# Mutating a nanobody against a HicA family toxin

The starting design was a 117-residue nanobody (VHH) that had no settled position on its target, an addiction module toxin of the HicA family. All structures and binding effects described here were predicted by computation, and none was measured.

Target sequence: MPKLPKLSGSEVVKALERMGFHQARQRGSHVVMKKVLSQGAVGCVVPMHREVATGTLHGLLKQAAVSPEDFMANL

Starting nanobody: QLQLVESGGGLVQAGGSLRLSCTASGSTDAIGWFRQGPGKEREFVAYIISSNGKIYYADSVKGRFTISRDNAKNTLYLQMNSLKSEDTAVYYCAALDEDKPIADMVWGKGTRVTVSS

Co-folded model of the target and the binder:
């Protein structure tokens, strides 16, 4: 299992943008991230905290169909 | 409930042009076009992100297709130039609804484009 680092919400958003996600809209302290795929779309919600809990990060990456390995390659 | 209505499909000779329209009944996070050719899976064509206006094209249509929108009419356009037989498909307007769960797509009924050689 890859070890995800401690990251801010901003760092998570920037990494996802490098992977082709865009910011859809912000709901309070959360940013909705979406990516259009060849046959549909995926997305997740990123809490814009100074430090995103590692369990939360694992969950949002799973929701977005992003492997931890690919995510870390885009930090 | 968000609804998408396409128009503008038809029969056109290879090398020709066609303009598709899609009118949306409400706001979208993103809106664009997909297509499904005979015996093929539905595939992405072009897409506009509502929050920043960024546009994406499939490699197969870059330089030939142009996506645009008229926000006053809540209408999306796809200008298709230099059409090829492989562009023959049902073209679907599709959107990410602001009010639906993440990644749920809303689909129009589609408009048929036939490119004859």
């Amino acid at each position: 299992m890859p070890k995800l680092p401690k990251l801010s919400g901003s760092e998570v958003v920037k990494a996802l943008e490098r992977m082709g996600f865009h910011q859809a809209r912000q709901r309070g302290s959360h940013v909705v991230m979406k990516k259009v795929l060849s046959q549909g779309a995926v997305g997740c919600v990123v809490p814009m905290h100074r430090e995103v809990a590692t369990g939360t990060l694992h969950g949002l990456l799973k929701q977005a169909a992003v492997s931890p390995e690919d995510f870390m390659a885009n930090l | 409930q968000l609804q998408l209505v396409e128009s503008g499909g038809g029969l056109v000779q290879a090398g020709g042009s066609l303009r598709l329209s899609c009118t949306a009944s409400g706001s979208t996070d993103a809106i664009g076009w997909f297509r499904q050719g005979p015996g093929k899976e539905r595939e992405f064509v072009a897409y506009i992100i509502s929050s920043n206006g960024k546009i994406y094209y499939a490699d197969s249509v870059k330089g030939r297709f142009t996506i645009s929108r008229d926000n006053a009419k809540n209408t999306l356009y796809l200008q298709m130039n230099s059409l090829k037989s492989e562009d023959t498909a049902v073209y679907y307007c599709a959107a990410l609804d602001e009010d639906k769960p993440i990644a749920d797509m809303v689909w129009g009924k589609g408009t048929r484009v036939t490119v004859s050689s």

Residues are numbered sequentially along each chain, not by an antibody scheme.

Step 1. The mutation M105Q, in the nanobody's CDR3 loop, was predicted to worsen binding, so the starting design was kept. It exchanged a hydrophobic side chain for a polar amide. Neither version could be placed reliably on the target, so contacts could not explain the loss.

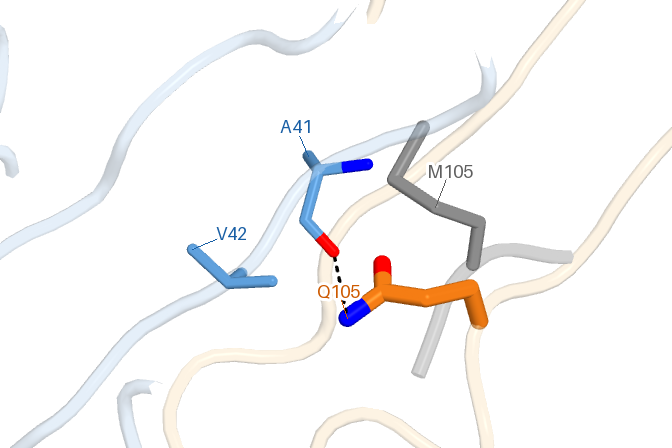
M105Q near target A41 and V42, with the old binder laid onto the new pose (old side chain gray, new one orange, target residues blue). Dashes in these pictures mark polar contacts in a single prediction; the text counts only contacts that most of the models share.

Step 2. Combining Y47M, just before CDR2, with S51D in CDR2 and A103Y in CDR3 gave what was expected to be a weaker binder than the start. The mutations removed one aromatic ring, introduced another and added a negative charge. The placement stayed uncertain, and all three were dropped.

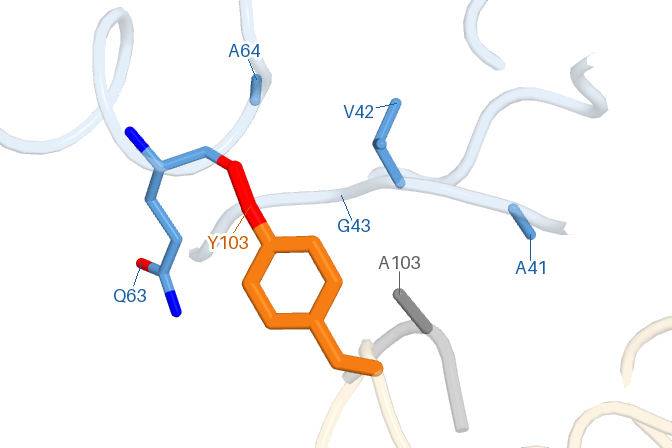
A103Y with target A41, V42, G43, Q63 and A64.

Step 3. With D29S in CDR1, S51G in CDR2 and D99T in CDR3, the nanobody was predicted to bind about as well as the start. Removing two negative charges and a small side chain still left no clear interface to interpret. The start remained the best design so far.

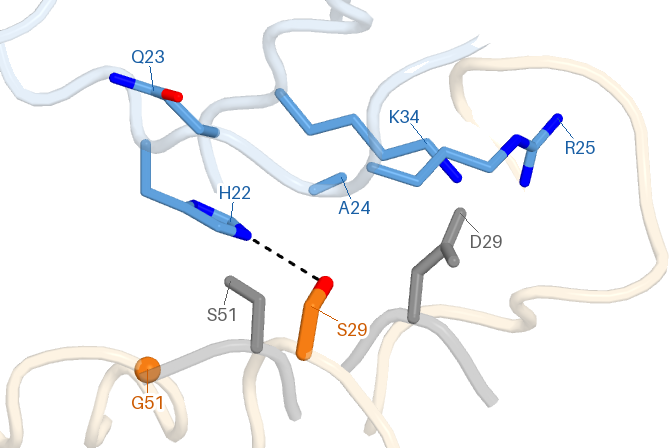
D29S and S51G beside target H22, Q23, A24, R25 and K34.

Step 4. Three CDR3 mutations, E98P, I102P and A103G, were expected to make a stronger binder and were carried forward. The nanobody now had a defined position on the target's strands. Its P98 lay against target R25, its P102 nestled among target V32, K34, G43 and C44, and its G103 just grazed target A41, V42 and G43. Proline restricts the backbone and offers a compact nonpolar surface, while glycine allows tight turns and close approach. Together they may have shaped the loop to fit, although no single mutation could be credited.

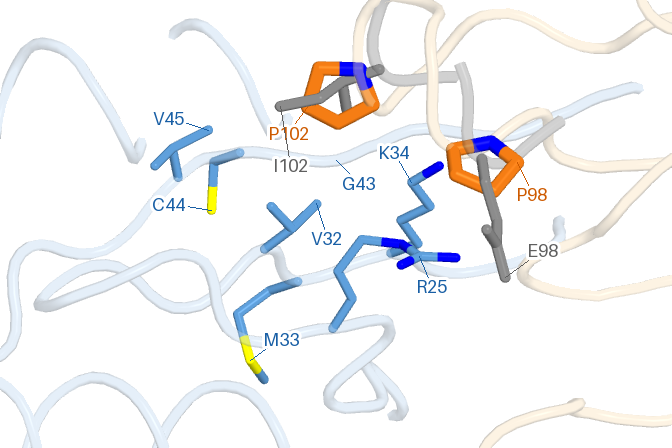
I102P and E98P with target R25, V32, M33, K34, G43, C44 and V45.

Step 5. Adding Y47L, I49T and P98Y to that design was predicted to make binding much worse, and none was kept. Beforehand, binder Y47 had rested on target V36, binder I49 on target H22, and binder P98 on target R25. Afterwards the nanobody had no dependable placement. Two contacting side chains had shrunk and a third had grown, so the cause could not be isolated.

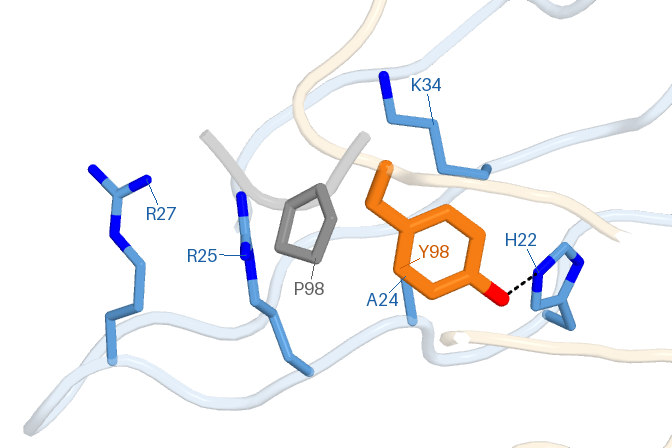
P98Y with target H22, A24, R25, R27 and K34.

Step 6. A variant carrying S51G, D99S and G103L was expected to be a much weaker binder and was set aside. Binder S51 had made a hydrogen bond to the backbone of target Q23, and binder D99 a salt bridge with target R27. The mutations removed the hydroxyl and the charge, and put a bulky leucine where glycine had skimmed the target. Any of these could have cost the nanobody its defined position.

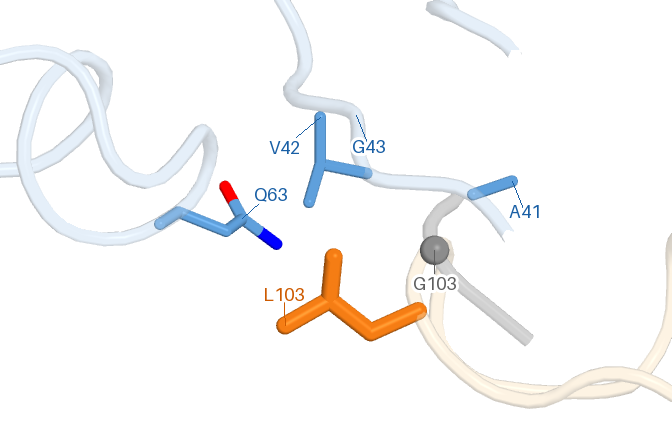
G103L beside target A41, V42, G43 and Q63.

Step 7. On its own, P98Y was predicted to worsen binding, so proline stayed. The proline had packed against target R25, whereas the tyrosine variant could not be placed with confidence. A large aromatic side chain presumably could not replace proline's compact shape or its restraint on the loop. The loss was smaller than in step 5, suggesting that Y47L, I49T or both had added to the damage there.

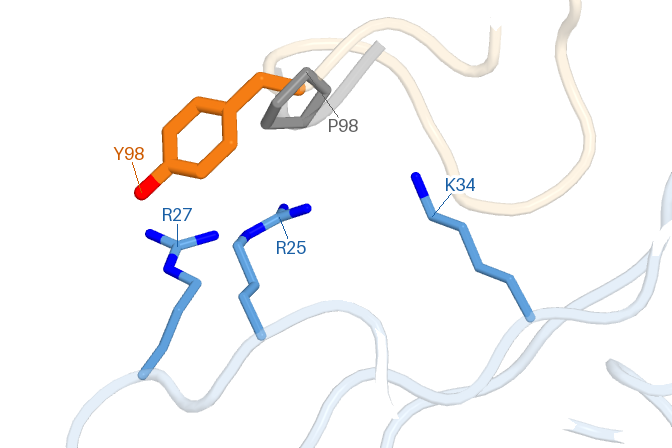
P98Y near target R25, R27 and K34.

Step 8. The CDR1 mutation A30I was expected to give a much stronger binder, which became the best design so far. Alanine had made no consistent contact, but isoleucine reached target V36, a natural pairing of branched hydrophobic side chains. Elsewhere, binder Y47 gained a hydrogen bond to target H22, binder Y56 settled against the same histidine, and binder L96 met target A41, while binder F44 lost its packing against target S38. The larger side chain probably filled a gap and adjusted how the whole nanobody sat.

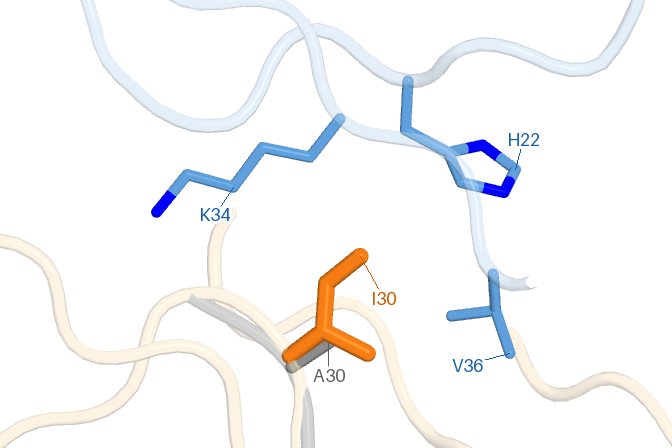
A30I with target H22, K34 and V36.

Step 9. With G103I alone, the design was predicted to bind much worse, and glycine was retained. Its light contact with target A41, V42 and G43 gave way to an uncertain placement. Tyrosine and leucine at this position had also appeared in losing variants, but here the effect was isolated. The likely reading was that the site had little room for a large side chain, or that the loop needed glycine's backbone freedom.

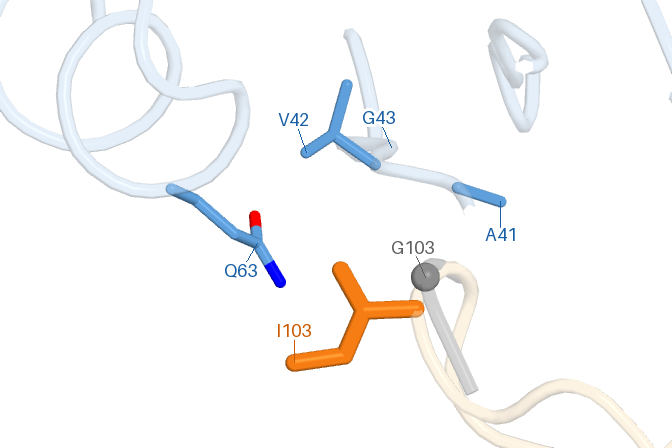
G103I beside target A41, V42, G43 and Q63.

Step 10. Pairing S51G with the CDR3 mutation L96Q produced what was expected to be a much weaker binder, and both were discarded. Binder S51 had bonded to the backbone of target Q23, and binder L96 had lain against target K34 and A41. The variant had no clear position. Leucine suits an alanine and the hydrocarbon stem of a lysine, so polar glutamine may have fitted poorly, though losing the serine could also have mattered.

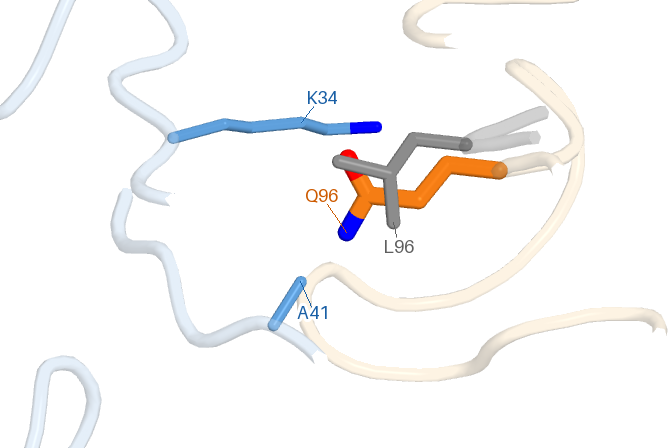
L96Q with target K34 and A41.

Step 11. Together, I49Q and L96W were predicted to make binding much worse, leaving the best design so far unchanged. Binder I49 had leaned on target H22, and binder L96 on target K34 and A41, but no reliable interface remained. Glutamine may have been too polar at the first site, or tryptophan too large at the second.

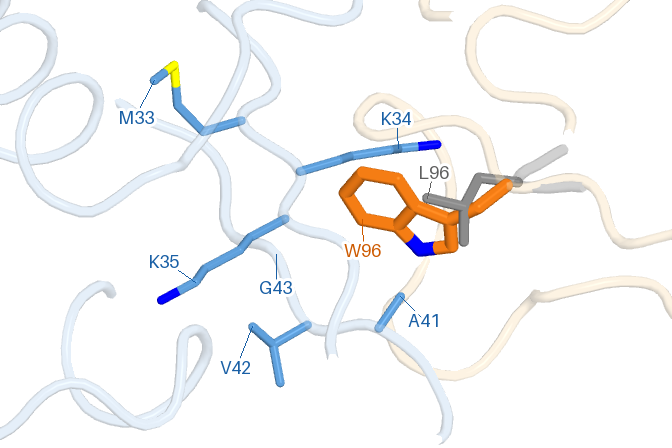
L96W, with the variant laid onto the earlier design's pose, near target M33, K34, K35, A41, V42 and G43.

Step 12. The single mutation M105H was expected to yield a much weaker binder and was not kept. Methionine had covered target G40 and A41, where a loop runs into a strand, and with histidine the placement became uncertain. Taken with M105Q in step 1, this suggested that the position favored a flexible hydrophobic side chain over a polar one.

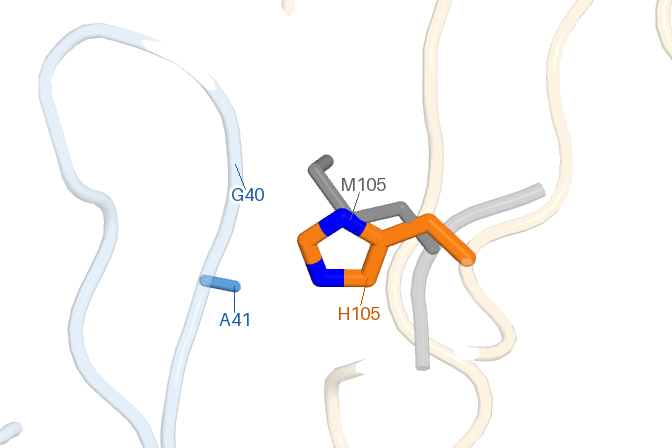
M105H near target G40 and A41, with the variant laid onto the earlier design's pose.

Step 13. A design with I30A, D99N and P102I was predicted to bind much worse and was dropped. Two of these were reversions, removing the isoleucine that touched target V36 and the proline seated among target V32, K34, G43 and C44. The third neutralized the salt-bridge partner of target R27. The nanobody lost its defined position, consistent with steps 4 and 8, although each mutation's share was unknown.

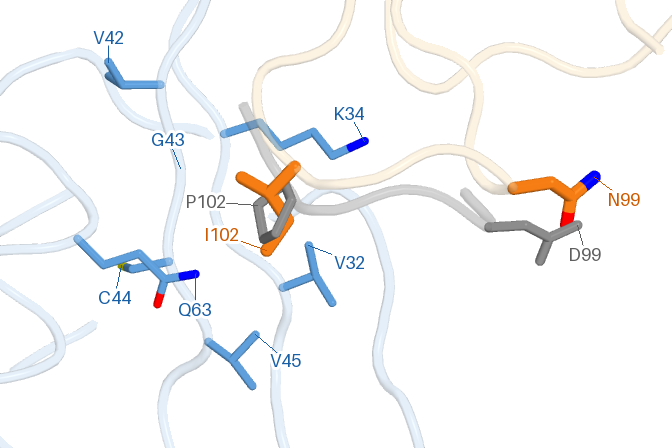
P102I and D99N with target V32, K34, V42, G43, C44, V45 and Q63.

Step 14. Introducing I49P in CDR2 was expected to make a much weaker binder, so isoleucine remained. It had packed against the ring of target H22, whereas the proline variant found no settled position. Proline has a shorter reach and lacks a backbone amide hydrogen, so it may have both lost that contact and distorted the start of the loop.

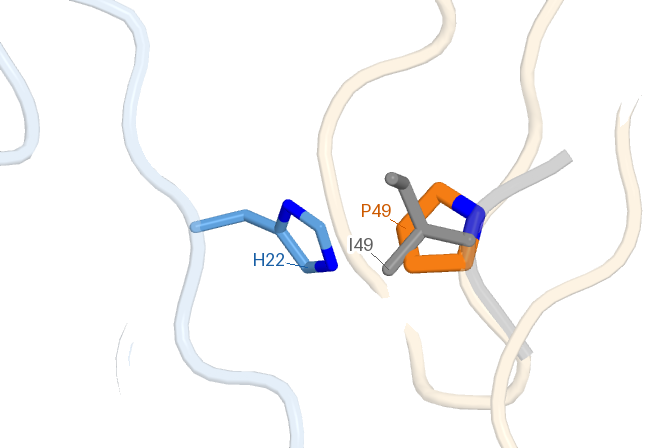
I49P beside target H22.

Step 15. With the CDR3 mutations K100L and D104E, the nanobody was predicted to bind better, and both were carried forward. One removed a positive charge and the other lengthened an acidic side chain. Neither position touched the target consistently before or after, so the contacts did not explain the gain.

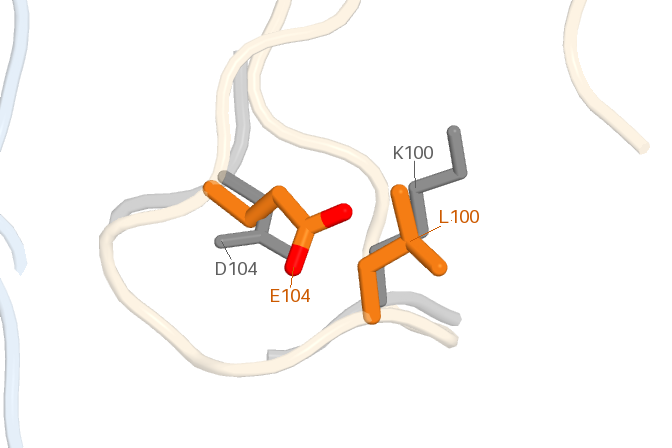
K100L and D104E, with no target residue close enough to be drawn.

Step 16. The CDR2 mutation S51H was expected to give a stronger binder and was kept. Histidine preserved the hydrogen bond that serine had made to the backbone of target Q23, and also packed against target A24. Nearby, binder Y47 gained packing against target H22. The ring probably helped by adding contact surface while still supplying a polar partner for the backbone.

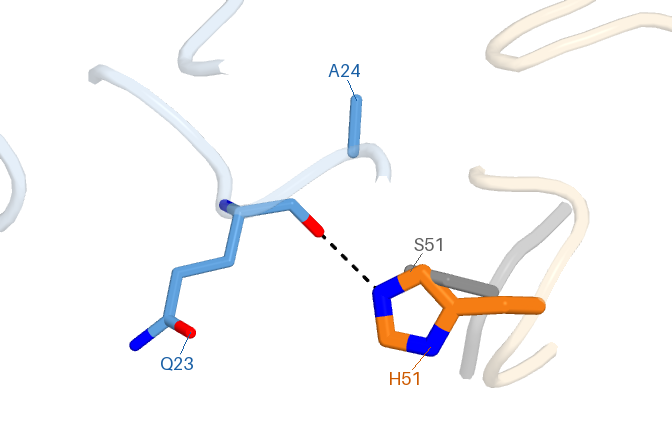
S51H with target Q23 and A24.

The design from step 16 was the best overall. It carried A30I, S51H, E98P, K100L, I102P, A103G and D104E, had a confidently modelled interface, and was predicted to bind much better than the start.

Final nanobody: QLQLVESGGGLVQAGGSLRLSCTASGSTDIIGWFRQGPGKEREFVAYIISHNGKIYYADSVKGRFTISRDNAKNTLYLQMNSLKSEDTAVYYCAALDPDLPPGEMVWGKGTRVTVSS

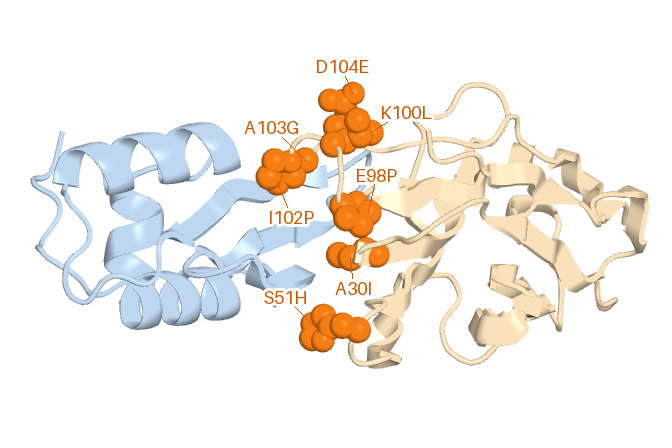
The whole final complex, with the target pale blue, the binder pale orange and the side chains that differ from the start as orange spheres.

The predictions favored a binder that covered the target's strands with well-fitted nonpolar side chains. Single mutations supported isoleucine at binder position 30 against target V36, isoleucine at 49 against target H22, proline at 98 against target R25, and methionine at 105 against target G40 and A41. Binder L96 and P102 packed around target K34, though they were only changed alongside other residues.

Polar contacts complemented this packing. Histidine was favored at binder position 51, where it could both hydrogen-bond and pack. In the final model, binder D29 formed salt bridges with target R25 and K34, and binder D99 with target R27, suggesting that acidic side chains suited both positions, although neither was tested alone. Binder Y47 and Y56 met target H22, while framework residues F34, E41 and F44 held the target loop around S38 to G40.

The predictions argued against bulk in place of glycine at binder position 103, polar replacements at 105, tyrosine at 98 and proline at 49. They favored larger side chains at 30 and 51, where the extra atoms reached nearby target surface.